Side-chain replacements in a nanobody against a bacterial nucleotidyltransferase domain-containing protein

The target, a bacterial nucleotidyltransferase domain-containing protein: MDQREAIIIAQQYVDLVNQIYPVKQAFLFGSFAKGNSHLDSDIDIALVLDRSEDIMEKQIAMMKLRRNIDLRIEPHPFIVQDFQSSNPVAHEIMKYGIEIGKVAA

The starting binder, a 118-residue nanobody: QVQLVESGGGLVQPGGSLRLSCVASGFTGPYLGMNWFRQAPGKEREFVAGVDYDDGSTYYADSVKGRFTVSRDDAKNTVYLQMNSLKPEDTGVYYCKRIEEETEEELWGQGTQVTVSS

The site is mostly helical. One part runs from target R4 to Q19, and the other holds target K64, L65, R67, N68 and I69, with L71 in the following loop. Numbering is sequential along each chain, without an antibody scheme. All structures and binding outcomes here are computed, and none is measured.

At the start, the binder's CDR2 aspartates D52, D54 and D55 form salt bridges with target K64, while L32 in CDR1 and I99 in CDR3 rest against target R67. In the binder's framework, F37 and F47 cover target I69, and Y60, D62 and K65 hydrogen-bond to target Q19. Each design is built on the best one so far, the incumbent, and compared with it.

With D54E in CDR2, the binder's predicted hold on the target stays about the same. The aspartate pairs with target K64, whereas the longer glutamate pairs with target R67. Trading one basic partner for another appears to be an even exchange, and the starting binder remains the incumbent.

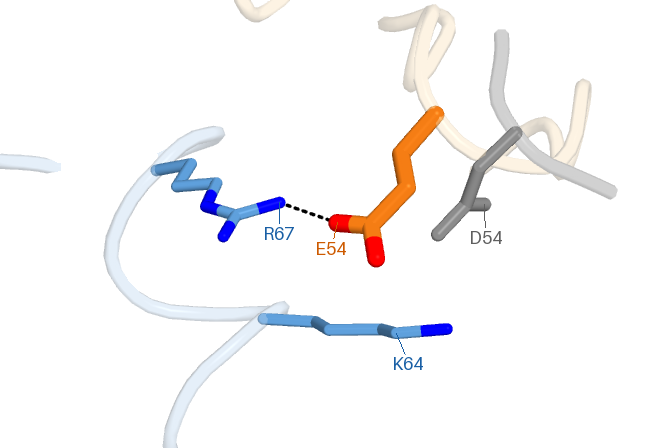
D54E beside target K64 and R67, with the old side chain in gray, the new one in orange and target residues in blue. These views use one predicted model apiece and draw its polar contacts as dashes; the description keeps to bonds found in a majority of the models.

The binder with K97R in CDR3 is a stronger predicted hit than the incumbent. Lysine and arginine both hydrogen-bond to the backbone of target R67, while binder F37 loses its contact with target I69 and binder E106 with target L71. Arginine's broad guanidinium group may suit the backbone better, but the contacts show no clear reason for the gain. K97R is carried forward.

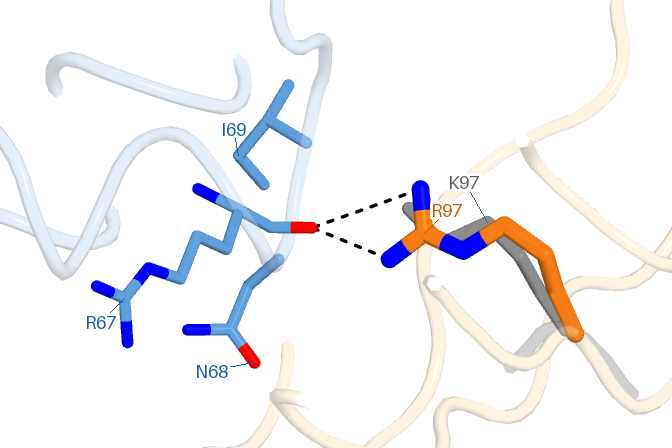
K97R beside target R67, N68 and I69.

For the G29S and Y59N design, the computed strength of binding grows. Position 29 in CDR1 has no lasting contact before or after. In CDR2, Y59 lies across target L16, I20, L65 and N68, and the smaller asparagine keeps L16 and N68. Binder D52 and D54 now each pair with both target K64 and R67. Removing the ring may let CDR2 settle against these basic residues, though neither replacement is tested alone. Both join the incumbent.

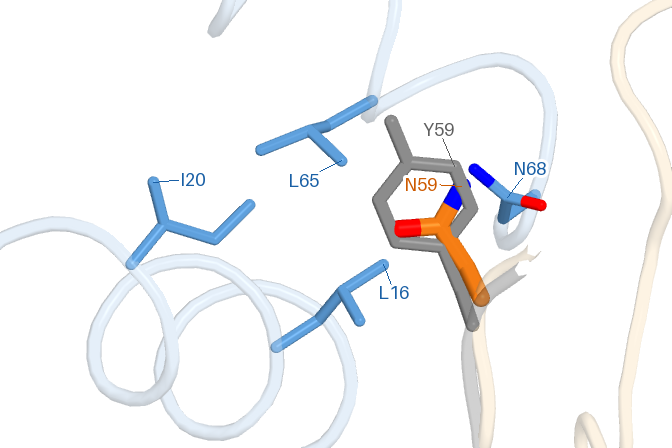
Y59N among target L16, I20, L65 and N68.

Next to the incumbent, the design with D55S and N59G is predicted to bind far worse. It cannot be placed reliably on the target, so its contacts are unknown. Serine removes the charge that pairs with target K64, and glycine removes the side chain that meets target L16 and N68. Either loss from CDR2 could be responsible, and neither replacement is kept.

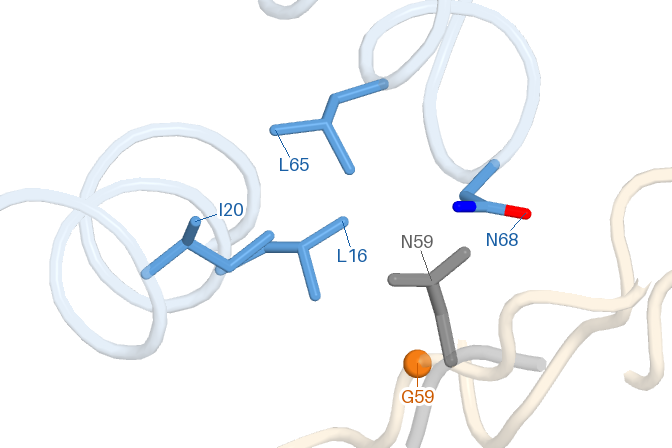
N59G among target L16, I20, L65 and N68.

In the D54N mutant, modelled target binding is diminished. Asparagine is nearly the shape of aspartate but neutral, and the salt bridges to target K64 and R67 give way to no stable contact. This suggests that the charge is useful here, and D54 stays.

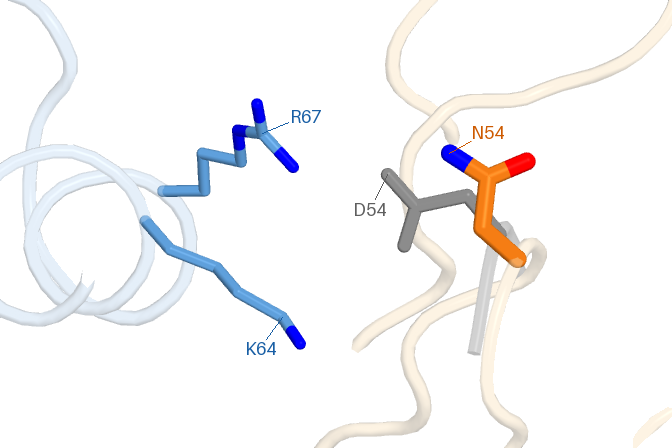
D54N beside target K64 and R67.

With N59Y and I99T together, the binder's hold is expected to loosen sharply. The restored tyrosine covers target L16, I20 and L65 but misses N68. Threonine, smaller and more polar than isoleucine, keeps target L71 and lets go of R67. Binder D52 also loses its bridges to target K64 and R67, and binder E44 leaves target I8. The damage cannot be assigned to one replacement, and both are dropped.

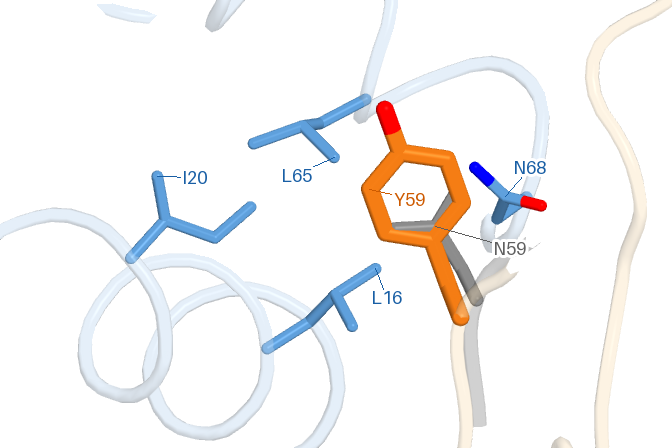
N59Y among target L16, I20, L65 and N68.

The binder with I99V alone is a weaker predicted hit than the incumbent. Valine, one carbon smaller, still meets target L71 but no longer R67, and a new salt bridge from binder E104 to target R66 does not make up the difference. Isoleucine's extra reach toward the arginine probably matters, and I99 stays.

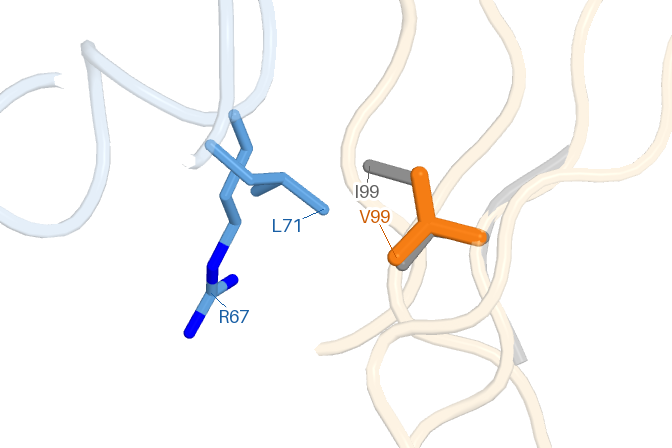
I99V beside target R67 and L71.

For the D54Q and N59Y design, the computed strength of binding persists at about the same level. Neutral glutamine only grazes target K64 and R67, while tyrosine adds target I20 and L65 to the contacts with L16 and N68. Binder E44 gains a salt bridge to target R4. These gains may offset the lost charge, so tyrosine at 59 need not be harmful in every setting. The incumbent is unchanged.

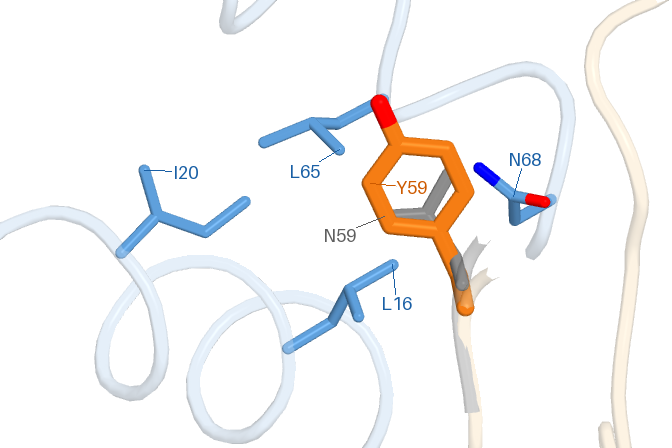
N59Y with target L16, I20, L65 and N68.

Next to the incumbent, the design with N35G and I99V is predicted to bind about equally well. Glycine in CDR1 gives up the hydrogen bond to target N68, and valine again keeps only target L71. Binder F37 regains target I69, and binder R97 bonds to the backbone of target N68. Against that, binder D52 loses target R67, and binder E106 approaches the like-charged target D70. Since I99V alone is unfavorable, N35G seems to compensate, perhaps by making room. Neither is carried forward.

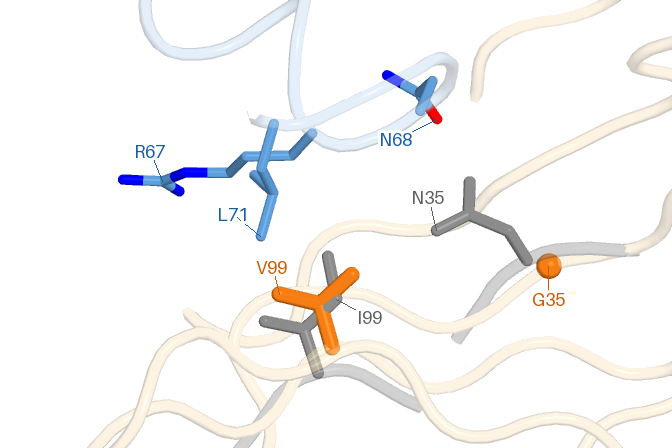
I99V and N35G beside target R67, N68 and L71.

The N35D mutant has diminished binding in the prediction. Aspartate keeps the hydrogen bond to target N68, binder N59 also bonds to that residue, and binder E106 meets target L71. However, binder D52 and D54 both lose their bridges to target R67. A charge at 35 may be costly to shield from water when its partner is neutral. The design is set aside.

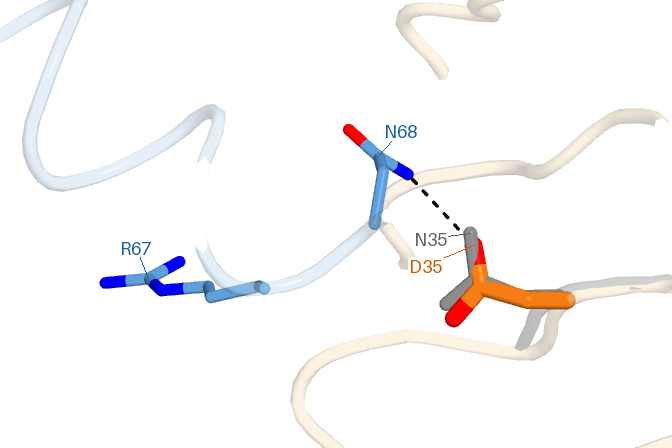
N35D beside target R67 and N68.

When N59Y and E106T are both present, the modelled hold on the target loosens greatly. Tyrosine again spreads over target L16, I20, L65 and N68, and position 106 in CDR3 only brushes target L71 with either side chain. Binder D52 and D54 lose target R67, and binder I99 loses target L71. These indirect losses may contribute, but they do not identify which replacement is costly. The incumbent stands.

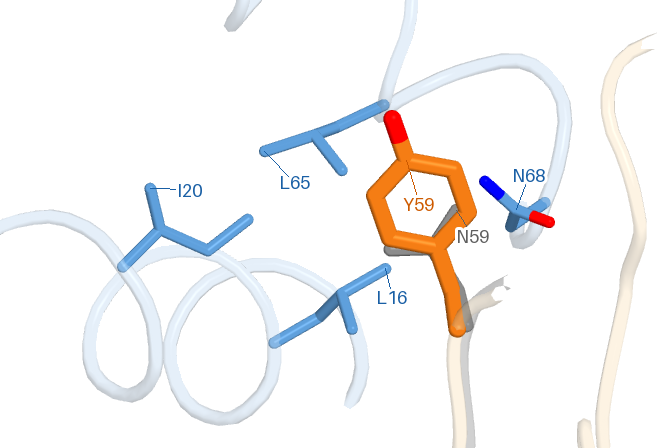
N59Y beside target L16, I20, L65 and N68.

The binder with D52E and D54W is a far weaker predicted hit than the incumbent. Both aspartates pair with target K64 and R67 in the incumbent, whereas the variant has no dependable bound arrangement. Lengthening one acid and swapping the other for a bulky neutral ring plausibly spoils the fit of CDR2 to this basic patch. Both aspartates stay.

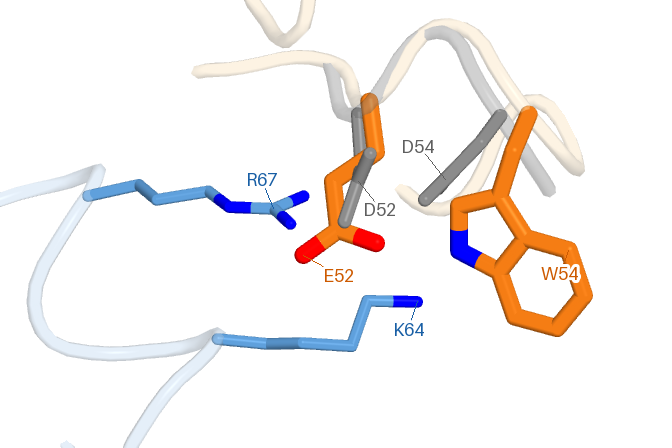
D52E and D54W, laid onto the earlier design's pose, with target K64 and R67.

For the E104I design, the computed strength of binding shrinks drastically. This CDR3 glutamate makes only glancing contact with target R66 and L71, and the variant cannot be positioned with confidence, so the contacts do not explain the size of the drop. The acid may provide longer-range attraction or support the loop's shape. E104 is retained.

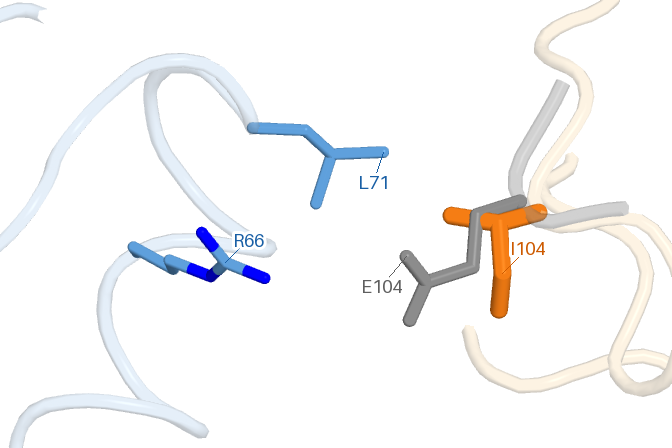
E104I, laid onto the earlier design's pose, with target R66 and L71.

Next to the incumbent, the design with G33T and N35S in CDR1 is predicted to bind better. Threonine lies against target R67, where glycine offers no steady contact. Serine gives up the hydrogen bond to target N68 and only skims R67 and N68. Binder F37 regains target I69, while binder D52 and D54 lose their bridges to target R67. Packing against the arginine may substitute for pairing with its charge, though the credit belongs to the replacements jointly. This design becomes the incumbent.

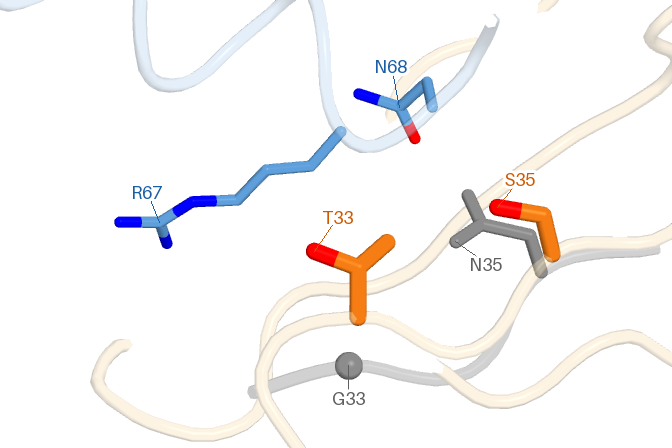
N35S and G33T beside target R67 and N68.

In the mutant with L32V in CDR1 and G50T in CDR2, predicted binding is greatly diminished. The shorter valine loses target R67, as does the neighboring binder T33. T50 presses on target N68 and hydrogen-bonds to it, where glycine hardly reaches, and binder E101 and E104 gain bridges to target R67 and R66 respectively. Lost packing around the arginine or crowding at 50 may outweigh these gains. Neither replacement is kept.

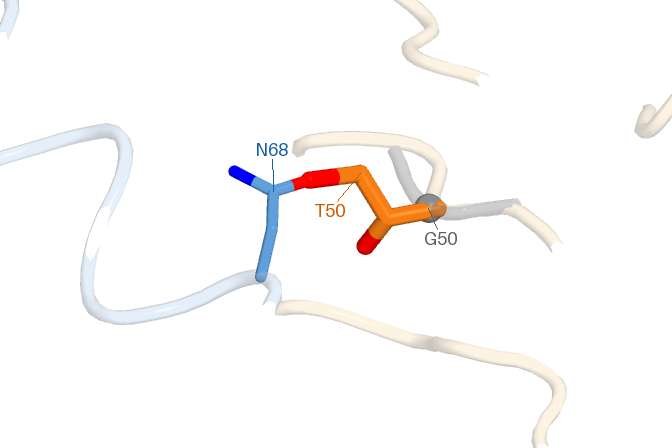
G50T beside target N68.

With N59S and R97Q, the binder's hold is expected to loosen severely. In the incumbent, N59 rests on target N68 and R97 bonds to the backbone of target R67, but the variant yields no trustworthy placement. The earlier gain from K97R makes the loss of arginine a reasonable suspect, although the shorter serine may also contribute. Both are rejected.

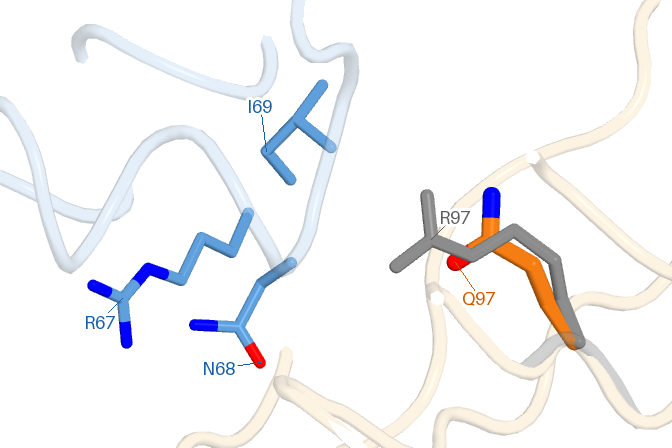
R97Q, laid onto the earlier design's pose, with target R67, N68 and I69.

The binder with S35T and D54G is predicted to be a hit comparable to the incumbent. Threonine, with its extra methyl group, turns a faint touch on target N68 into packing, while glycine gives up the salt bridge to target K64. Binder F37 loses target I69, and binder N59 loses target N68. The new packing may balance these losses, or D54 may matter less in this setting. The incumbent stays.

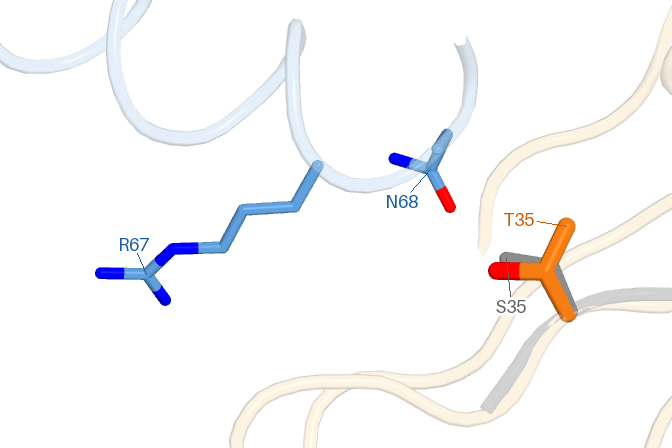
S35T beside target R67 and N68.

The best design overall carries G29S, G33T, N35S, Y59N and K97R, and is predicted to bind far better than the start, with a confidently modelled interface.

Its sequence: QVQLVESGGGLVQPGGSLRLSCVASGFTSPYLTMSWFRQAPGKEREFVAGVDYDDGSTNYADSVKGRFTVSRDDAKNTVYLQMNSLKPEDTGVYYCRRIEEETEEELWGQGTQVTVSS

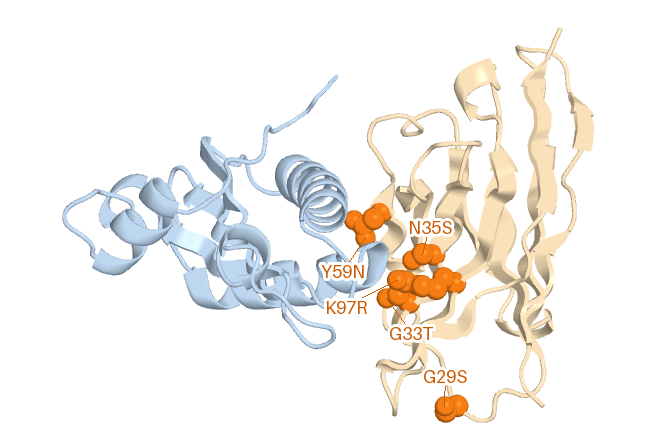
The whole final complex, with the target in pale blue, the binder in pale orange and the side chains that differ from the start as orange spheres.

The predictions favor a binder that surrounds target R67 and offers negative charge to target K64. Around R67, that means binder leucine at 32, threonine at 33 and isoleucine at 99 for packing, with arginine at 97 bonding to the backbone. Facing K64, it means binder aspartates at 52, 54 and 55, of which 54 accepts glutamate and, in some combinations, a neutral residue. Modest, uncharged side chains suit binder positions 35 and 59 near target N68, and E104 is best kept. Binder framework residues F37, E44, F47, Y60, D62 and K65 complete the interface, though no replacement tests them.

The predictions disfavor an acid at binder position 35, isoleucine at 104, and shortening 99 or neutralizing 54 without a compensating change. The paired replacements that shrink 32 while filling 50, strip 55 and 59, enlarge 52 and 54, or trim 59 and 97 are also best avoided, as is tyrosine at 59 with threonine at 99 or 106.